The target was a hydrolase from Bacillales.

Target sequence: MSRSFLVLYGVGGSGPDHWQRWLQQELVKQGEKVYFPDFPDKDQPDKDVWLDYLSSVFEEISQDEEVIVVAHSLACIMWFHYAASHPKRKIQRAILVAPPSPFLEYEPVMTFFPVPENLVDIATVAEKTLFVLSSTDPYCSVEDASQYLDLGIPCVMLPKMGHINVEAGYGPWPWILDVCLNQQVTL

Starting minibinder sequence: KEKKRYRLKFSDGAGNVEEVEKEFDDEEELLDFMEEKPKEFFKKYGLSSDFFDSNFFIISFLRLR

Predicted starting complex, target first:
């Protein structure tokens, strides 16, 4: 059984210094297969366009591959909508890093909101789902993050990591590599 | 009134781990617990709250019902 990683960036994409690009390189060094697609119009993303593109990406991934999804920021919201479509494709793991507040008001991404009314599908679209949150995320207060805590999905709240992006200092991030390579969160 | 039950795991990243199953009446009680319990944890193991705020304490959550 082969496995592959599908890395999904948020609004504006992930540039060369972003932890997701670093992760892609490290996974490839480990002999892992990595898909890191470029989504259309990343500075002005549209929900339906991104969901259609995600579906086309999954069509290119063999059904024999066990997929591990690693989403950052807006891609987590896209994932919520993908899960709500009840896809037939089995996903081994979904690692959802720094999801913005479900109540976010940010004009370039507003087609992704509201989030799906019933988020329980996130728990069933993948065999294992993990939220990775930051206590100081400017796009999701701890209060708003409580919406994710009630889903029956494991959450890890990491202290003072901002939005877990380049501005917050997250290029190389050995912790996330360990999470990806192991089937358990090492605390 | 329906309570929500969680299994919470607190770790300093240095081998000290505590696991708690606790019921909460509402979201406010949960958030208060998340803020206060780590301070008690670090005090127990001789670390200051300043050390917690400097970013290695990990709170892991699993809702049980």
């Amino acid at each position: 059984m082969s496995r592959s990683f599908l890395v999904l960036y948020g609004v504006g994409g992930s540039g060369p210094d972003h932890w997701q690009r670093w992760l892609q390189q490290e996974l490839v060094k480990q002999g892992e297969k990595v898909y890191f697609p470029d989504f259309p119009d990343k500075d002005q993303p549209d929900k339906d366009v991104w969901l259609d593109y995600l579906s086309s990406v999954f069509e290119e991934i063999s059904q024999d591959e066990e997929v591990i999804v690693v989403a950052h920021s807006l891609a987590c919201i896209m994932w919520f909508h993908y899960a709500a479509s009840h896809p037939k494709r089995k996903i081994q793991r979904a690692i959802l890093v720094a999801p913005p507040s479900p109540f976010l008001e940010y004009e370039p991404v507003m087609t992704f909101f509201p989030v799906p009314e019933n988020l329980v599908d996130i728990a069933t679209v993948a065999e294992k789902t993990l939220f990775v949150l930051s206590s100081t995320d400017p796009y999701c207060s701890v209060e708003d993050a409580s919406q994710y805590l009630d889903l029956g999905i494991p959450c890890v709240m990491l202290p003072k990591m901002g939005h877990i992006n380049v501005e917050a200092g997250y290029g190389p991030w050995p912790w996330i590599l360990d999470v990806c390579l192991n089937q358990q969160v090492t605390l | 009134k329906e309570k929500k039950r969680y299994r919470l795991k607190f770790s300093d990243g240095a081998g000290n781990v505590e696991e708690v199953e606790k019921e909460f009446d509402d979201e406010e009680e949960l958030l208060d617990f998340m803020e206060e319990k780590p301070k008690e944890f670090f005090k127990k193991y001789g670390l200051s709250s300043d050390f917690f705020d400097s970013n290695f304490f990990i709170i892991s959550f699993l809702r049980l019902r």

All structures and binding effects described here came from computational prediction, not from laboratory measurement.

The first round made the replacements L31→Y/I58→L/S60→E, for a predicted loss of affinity. In the starting design, which served as the template, L31 on the binder's helix lay against target V142 and E143. On its third strand, I58 touched target L158 and L187, and S60 also met L187. The variant could not be placed reliably, so its contacts offered no explanation.

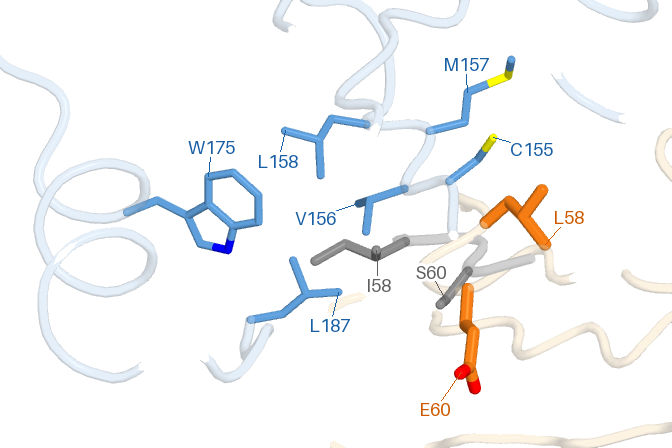
I58→L and S60→E near target L158, W175 and L187, with old side chains in gray, new ones in orange and target residues in blue. The close-ups each come from a single predicted structure, whose polar contacts are dashed; the text follows the consensus of the predictions, so the two can differ.

N55→K/I59→N, in round two, was expected to reduce affinity. Binder loop residue N55 had only grazed target P159 and K160, while I59 had shared a backbone hydrogen bond with target M157. Asparagine favors strands less than isoleucine does and may have loosened that pairing, but the new pose was too uncertain to tell.

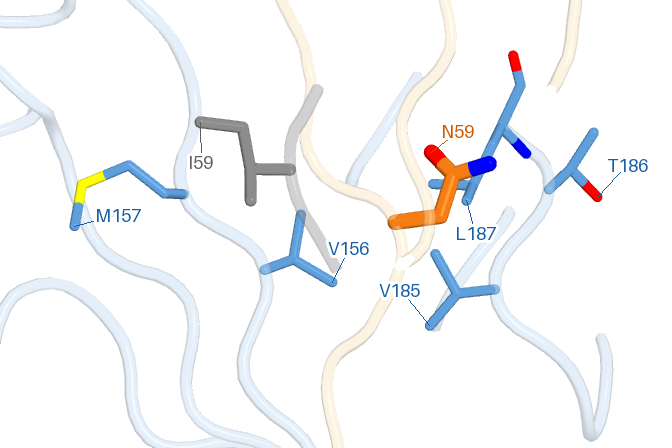
I59→N near target V156, M157 and V185, with the variant laid onto the template's pose.

Round three tried L30→E/F56→V, which came out behind in the prediction. The binder's helical L30 had brushed target L149, and its loop residue F56 had brushed P159. No dependable complex emerged, and such marginal contacts did little to explain the result.

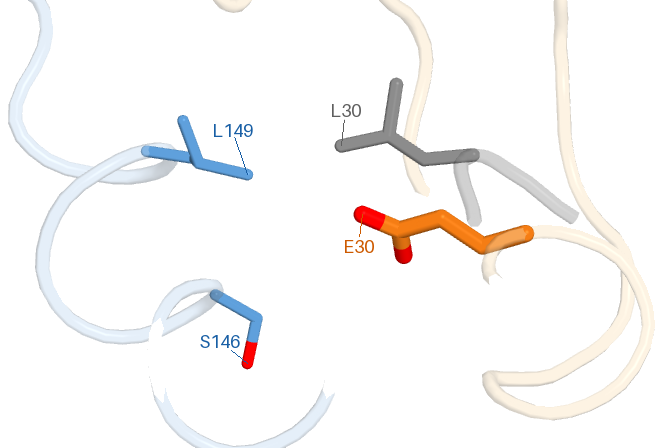
L30→E beside target S146 and L149.

With Y6→F/L30→F, round four produced what was expected to be a weaker binder. Y6, on the binder's first strand, had rested on target L149 and hydrogen-bonded to D150. Phenylalanine lacks the hydroxyl for that bond, but without a trustworthy pose, added bulk at position 30 was also a possible cause.

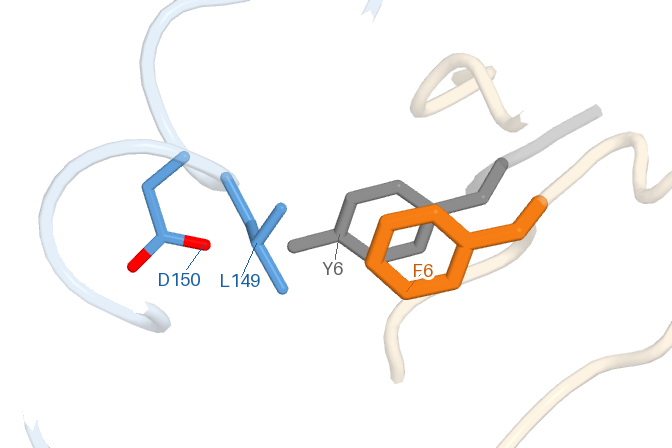
Y6→F beside target L149 and D150.

In round five, K4→N/Y6→F left predicted affinity about the same, and the template was kept. Both first-strand positions lost steady contact, including the salt bridge from K4 to target D150. New packing of binder F52, I58 and L62 against target K160, W175 and I153, respectively, may have compensated. Losing the Y6 hydroxyl was therefore not always costly.

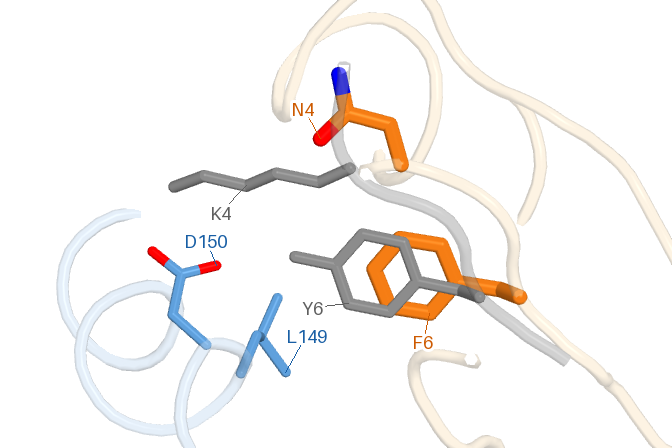
K4→N and Y6→F near target L149 and D150.

Round six, Y6→M/S11→F, gave a predicted loss. It removed the tyrosine facing target L149 and D150, along with a first-strand serine that had hydrogen-bonded to the backbone of target L187. Either could have mattered, as the variant's placement was unresolved.

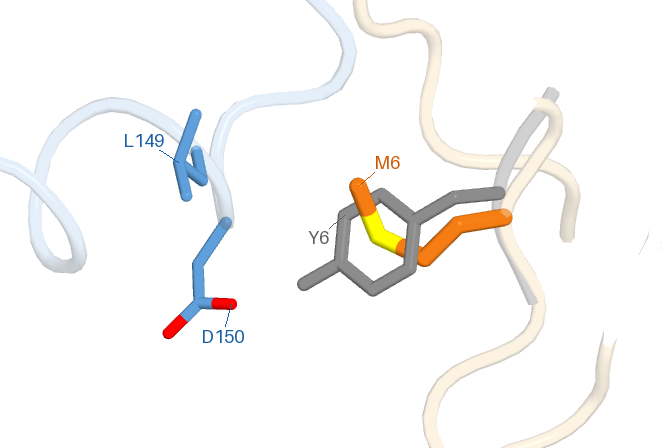
Y6→M next to target L149 and D150.

E27→H/S60→A followed in round seven and was expected to enhance affinity greatly. On the binder's helix, E27 had hydrogen-bonded to target S146; H27 lay against both S146 and D150 and hydrogen-bonded to the latter. Exchanging an acid for a hydrogen bond donor plausibly suited the neighborhood of that aspartate. A60 kept the contact with target L187, which binder R7 now also reached, while binder K9 shifted to bond with the backbone of target T186. Neither replacement was tested alone, and both entered the template.

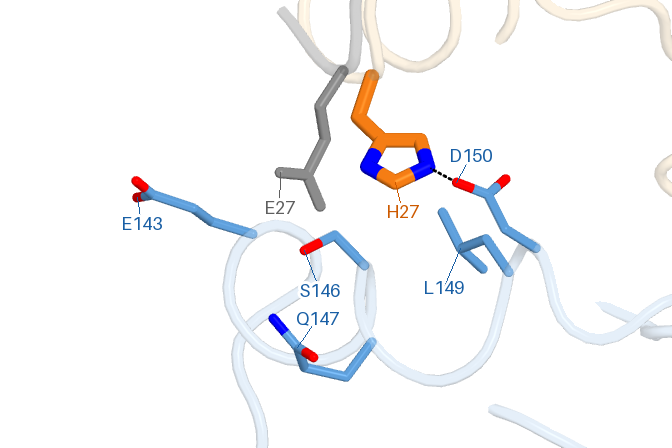
E27→H among target S146, L149 and D150.

Round eight introduced L31→Y/D53→N/F57→R and came out far behind in the prediction. Y31 formed hydrogen bonds to the target's helix, and R57 in the binder's loop reached target L158 and L187. However, N53 gave up the packing of D53 against target K160, and the bond from binder K9 to target T186 vanished. New contacts at edited positions can evidently come with losses elsewhere.

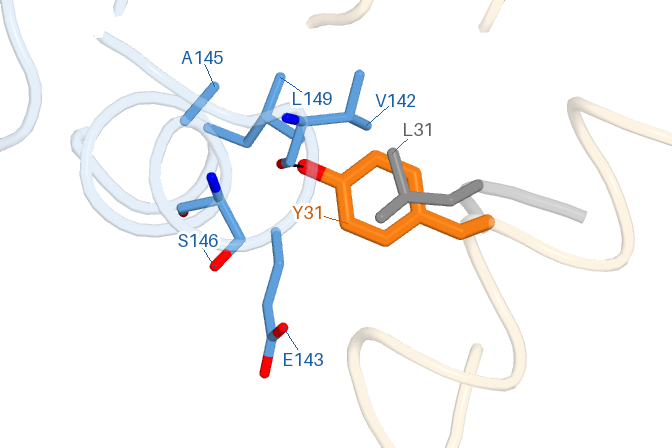
L31→Y facing target V142, S146 and L149.

For S54→V/F57→A/I59→Y, round nine returned a large predicted loss. The two loop positions stayed at the margin of the interface. Y59 leaned on target V156, V185 and L187 but no longer made the backbone bond to M157, suggesting that side-chain packing was a poor substitute for strand pairing.

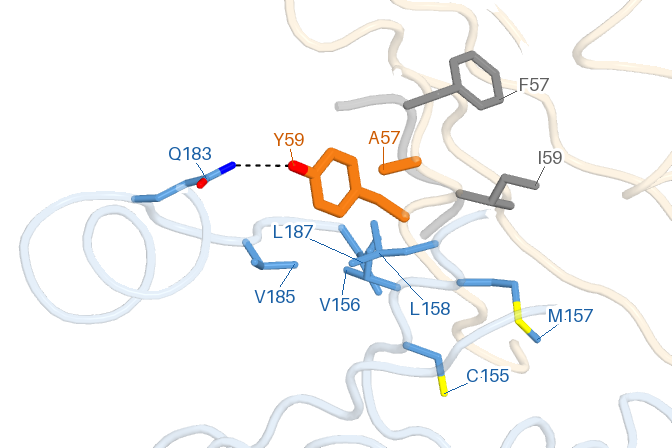
F57→A and I59→Y near target V156, M157 and L187, with the old binder laid onto the new pose.

The lone replacement of round ten, D53→Q, was expected to reduce affinity. The binder's aspartate had sat against target K160, whereas glutamine merely skimmed P159, and binder I58 drew away from target L158. Removing a negative charge beside the lysine may have been responsible, consistent with D53→N in round eight.

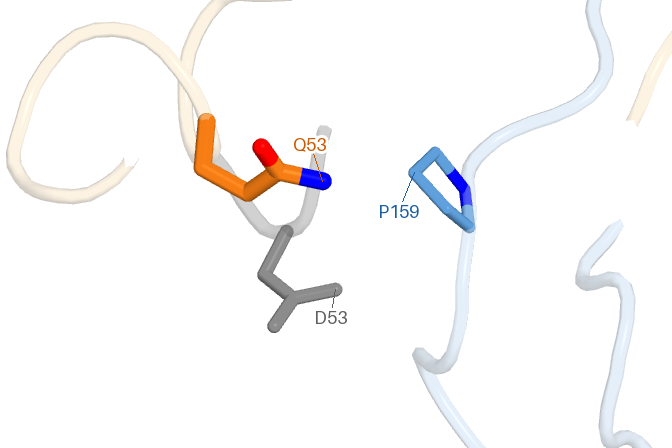
D53→Q near target P159, with the old binder superimposed on the new pose.

In round eleven, N55→Q/L62→V brought a predicted gain. Where N55 had hardly reached the target, the longer Q55 hydrogen-bonded to its W173. V62 kept the leucine's target neighbors, G152, I153, P154 and L187, and its branched shape is well suited to a strand. Either effect could have helped, and the pair was carried forward.

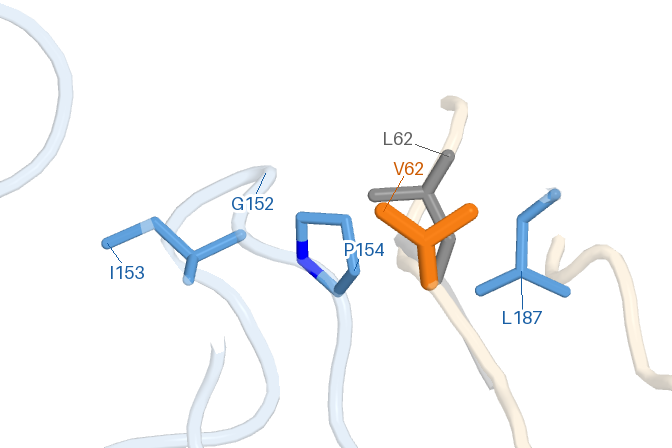
L62→V against target G152, I153, P154 and L187.

Round twelve made only S54→G, which came out ahead in the prediction and joined the template. Serine had scarcely touched target P159, but glycine formed a backbone hydrogen bond with it, probably because glycine lets a loop adopt otherwise strained angles. Binder I58 also regained target L158. The salt bridge between binder D53 and target K160 disappeared, so it seemed dispensable in this arrangement.

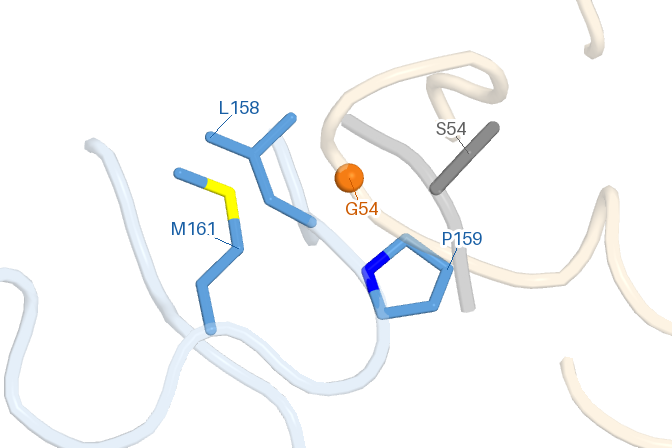
S54→G near target L158, P159 and M161, with the old binder laid onto the new pose.

The L31→V/R63→P variant of round thirteen was expected to be a much weaker binder. L31 had touched target V142, and R63 on the third strand had formed a salt bridge with target D150. Proline removes that charge and tends to disrupt strands, making it a reasonable suspect, although no reliable pose was found and valine could have contributed.

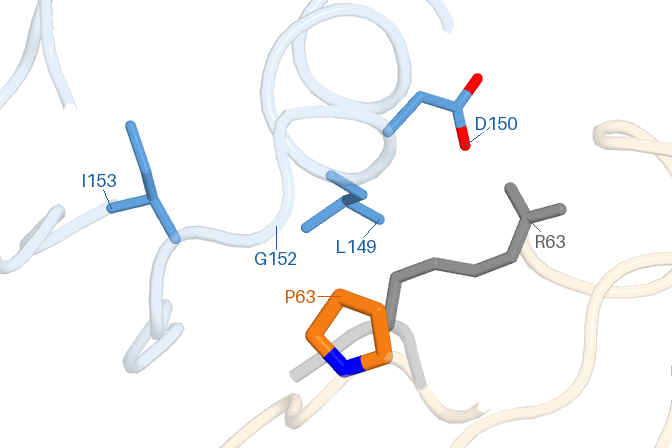
R63→P beside target D150, G152 and I153.

Round fourteen paired L31→F/I59→E, with a predicted loss. F31 extended the helix's contact from target V142 to L149 and M157, and E59 preserved the backbone bond to M157. Yet binder G54 lost its bond to target P159, and I58 left target L158. A charge at position 59 may have unsettled the adjoining strand and loop.

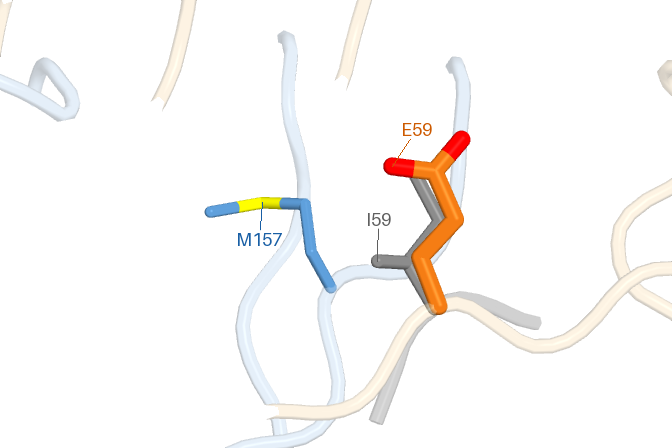
I59→E next to target M157.

R7→L/I59→Y, in round fifteen, was expected to reduce affinity sharply. L7 did not maintain the arginine's contact with target L187. Y59 lost the backbone bond to target M157, and binder F52 and G54 let go of target P159. The resemblance to round nine suggested that tyrosine here interfered with strand pairing.

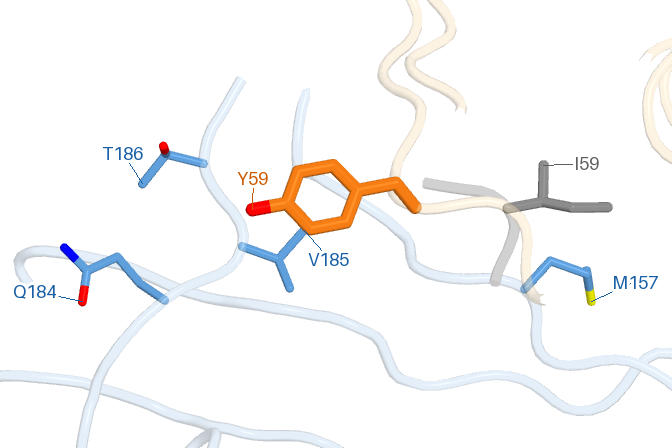
I59→Y near target M157, V185 and T186.

Round sixteen combined L31→F/Q55→N/I58→K into what was expected to be a stronger binder, and it became the template. F31 covered target L149 as well as V142, while binder H27 moved off L149. Q55 had by then only grazed target Y170, and the restored asparagine hydrogen-bonded to it. K58 kept the isoleucine's contacts with target V156, L158 and W175, presumably through its long hydrocarbon stem. No single replacement could be credited, but this result pointed to I59→E as the likelier problem in round fourteen.

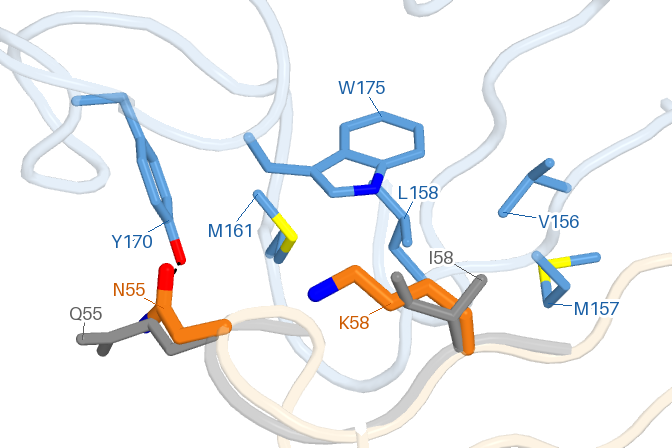
Q55→N and I58→K among target V156, L158, Y170 and W175.

In round seventeen, K9→E/F31→R came out about level in the prediction and was not adopted. E9 lost the bond to the backbone of target T186. R31 gave up target L149 but formed a salt bridge with E143, and binder H27 returned to L149. These changes may have offset one another.

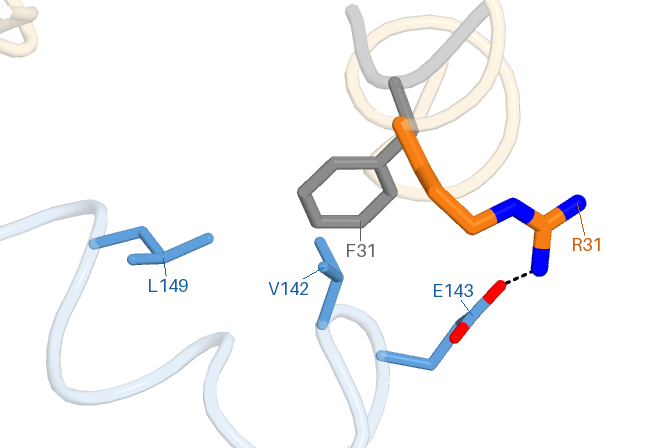
F31→R facing target V142, E143 and L149.

The best design overall came from round sixteen. It differed from the start by E27→H/L31→F/S54→G/I58→K/S60→A/L62→V, with a confidently modelled interface and a large predicted gain in affinity.

Final sequence: KEKKRYRLKFSDGAGNVEEVEKEFDDHEELFDFMEEKPKEFFKKYGLSSDFFDGNFFKIAFVRLR

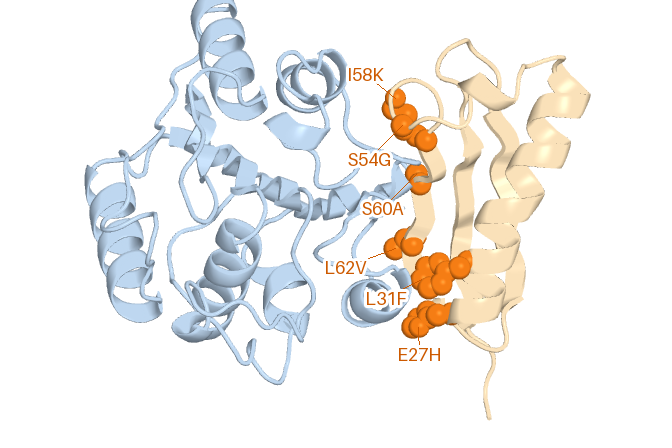
The final complex, with the target in pale blue, the binder in pale orange and side chains that differ from the start as orange spheres.

Against this target, the predictions favored a binder strand paired through the backbones of I59 and F61 with target M157 and C155. Around it they favored nonpolar packing: aromatic F31 and F61 on target L149, compact A60 and V62 by target L187, and a side chain with a substantial hydrocarbon portion at position 58 against target V156, L158 and W175. The target's acidic D150 was best surrounded by positive charges and hydrogen bond donors, here binder K4, Y6, H27 and R63, although K4 and Y6 could be replaced together at little predicted cost. In the binder's loop, flexible G54 reached the backbone of target P159 and the amide of N55 met target Y170, while the long, basic R7 and K9 of the first strand held the target's tail at L187 and T186.

The predictions disfavored every variant that replaced binder I59, especially those with tyrosine, as well as those that altered L30 or D53, put tyrosine at 31 or put proline at 63. Of these, only D53→Q was tested alone, so the other cautions rest on combined replacements.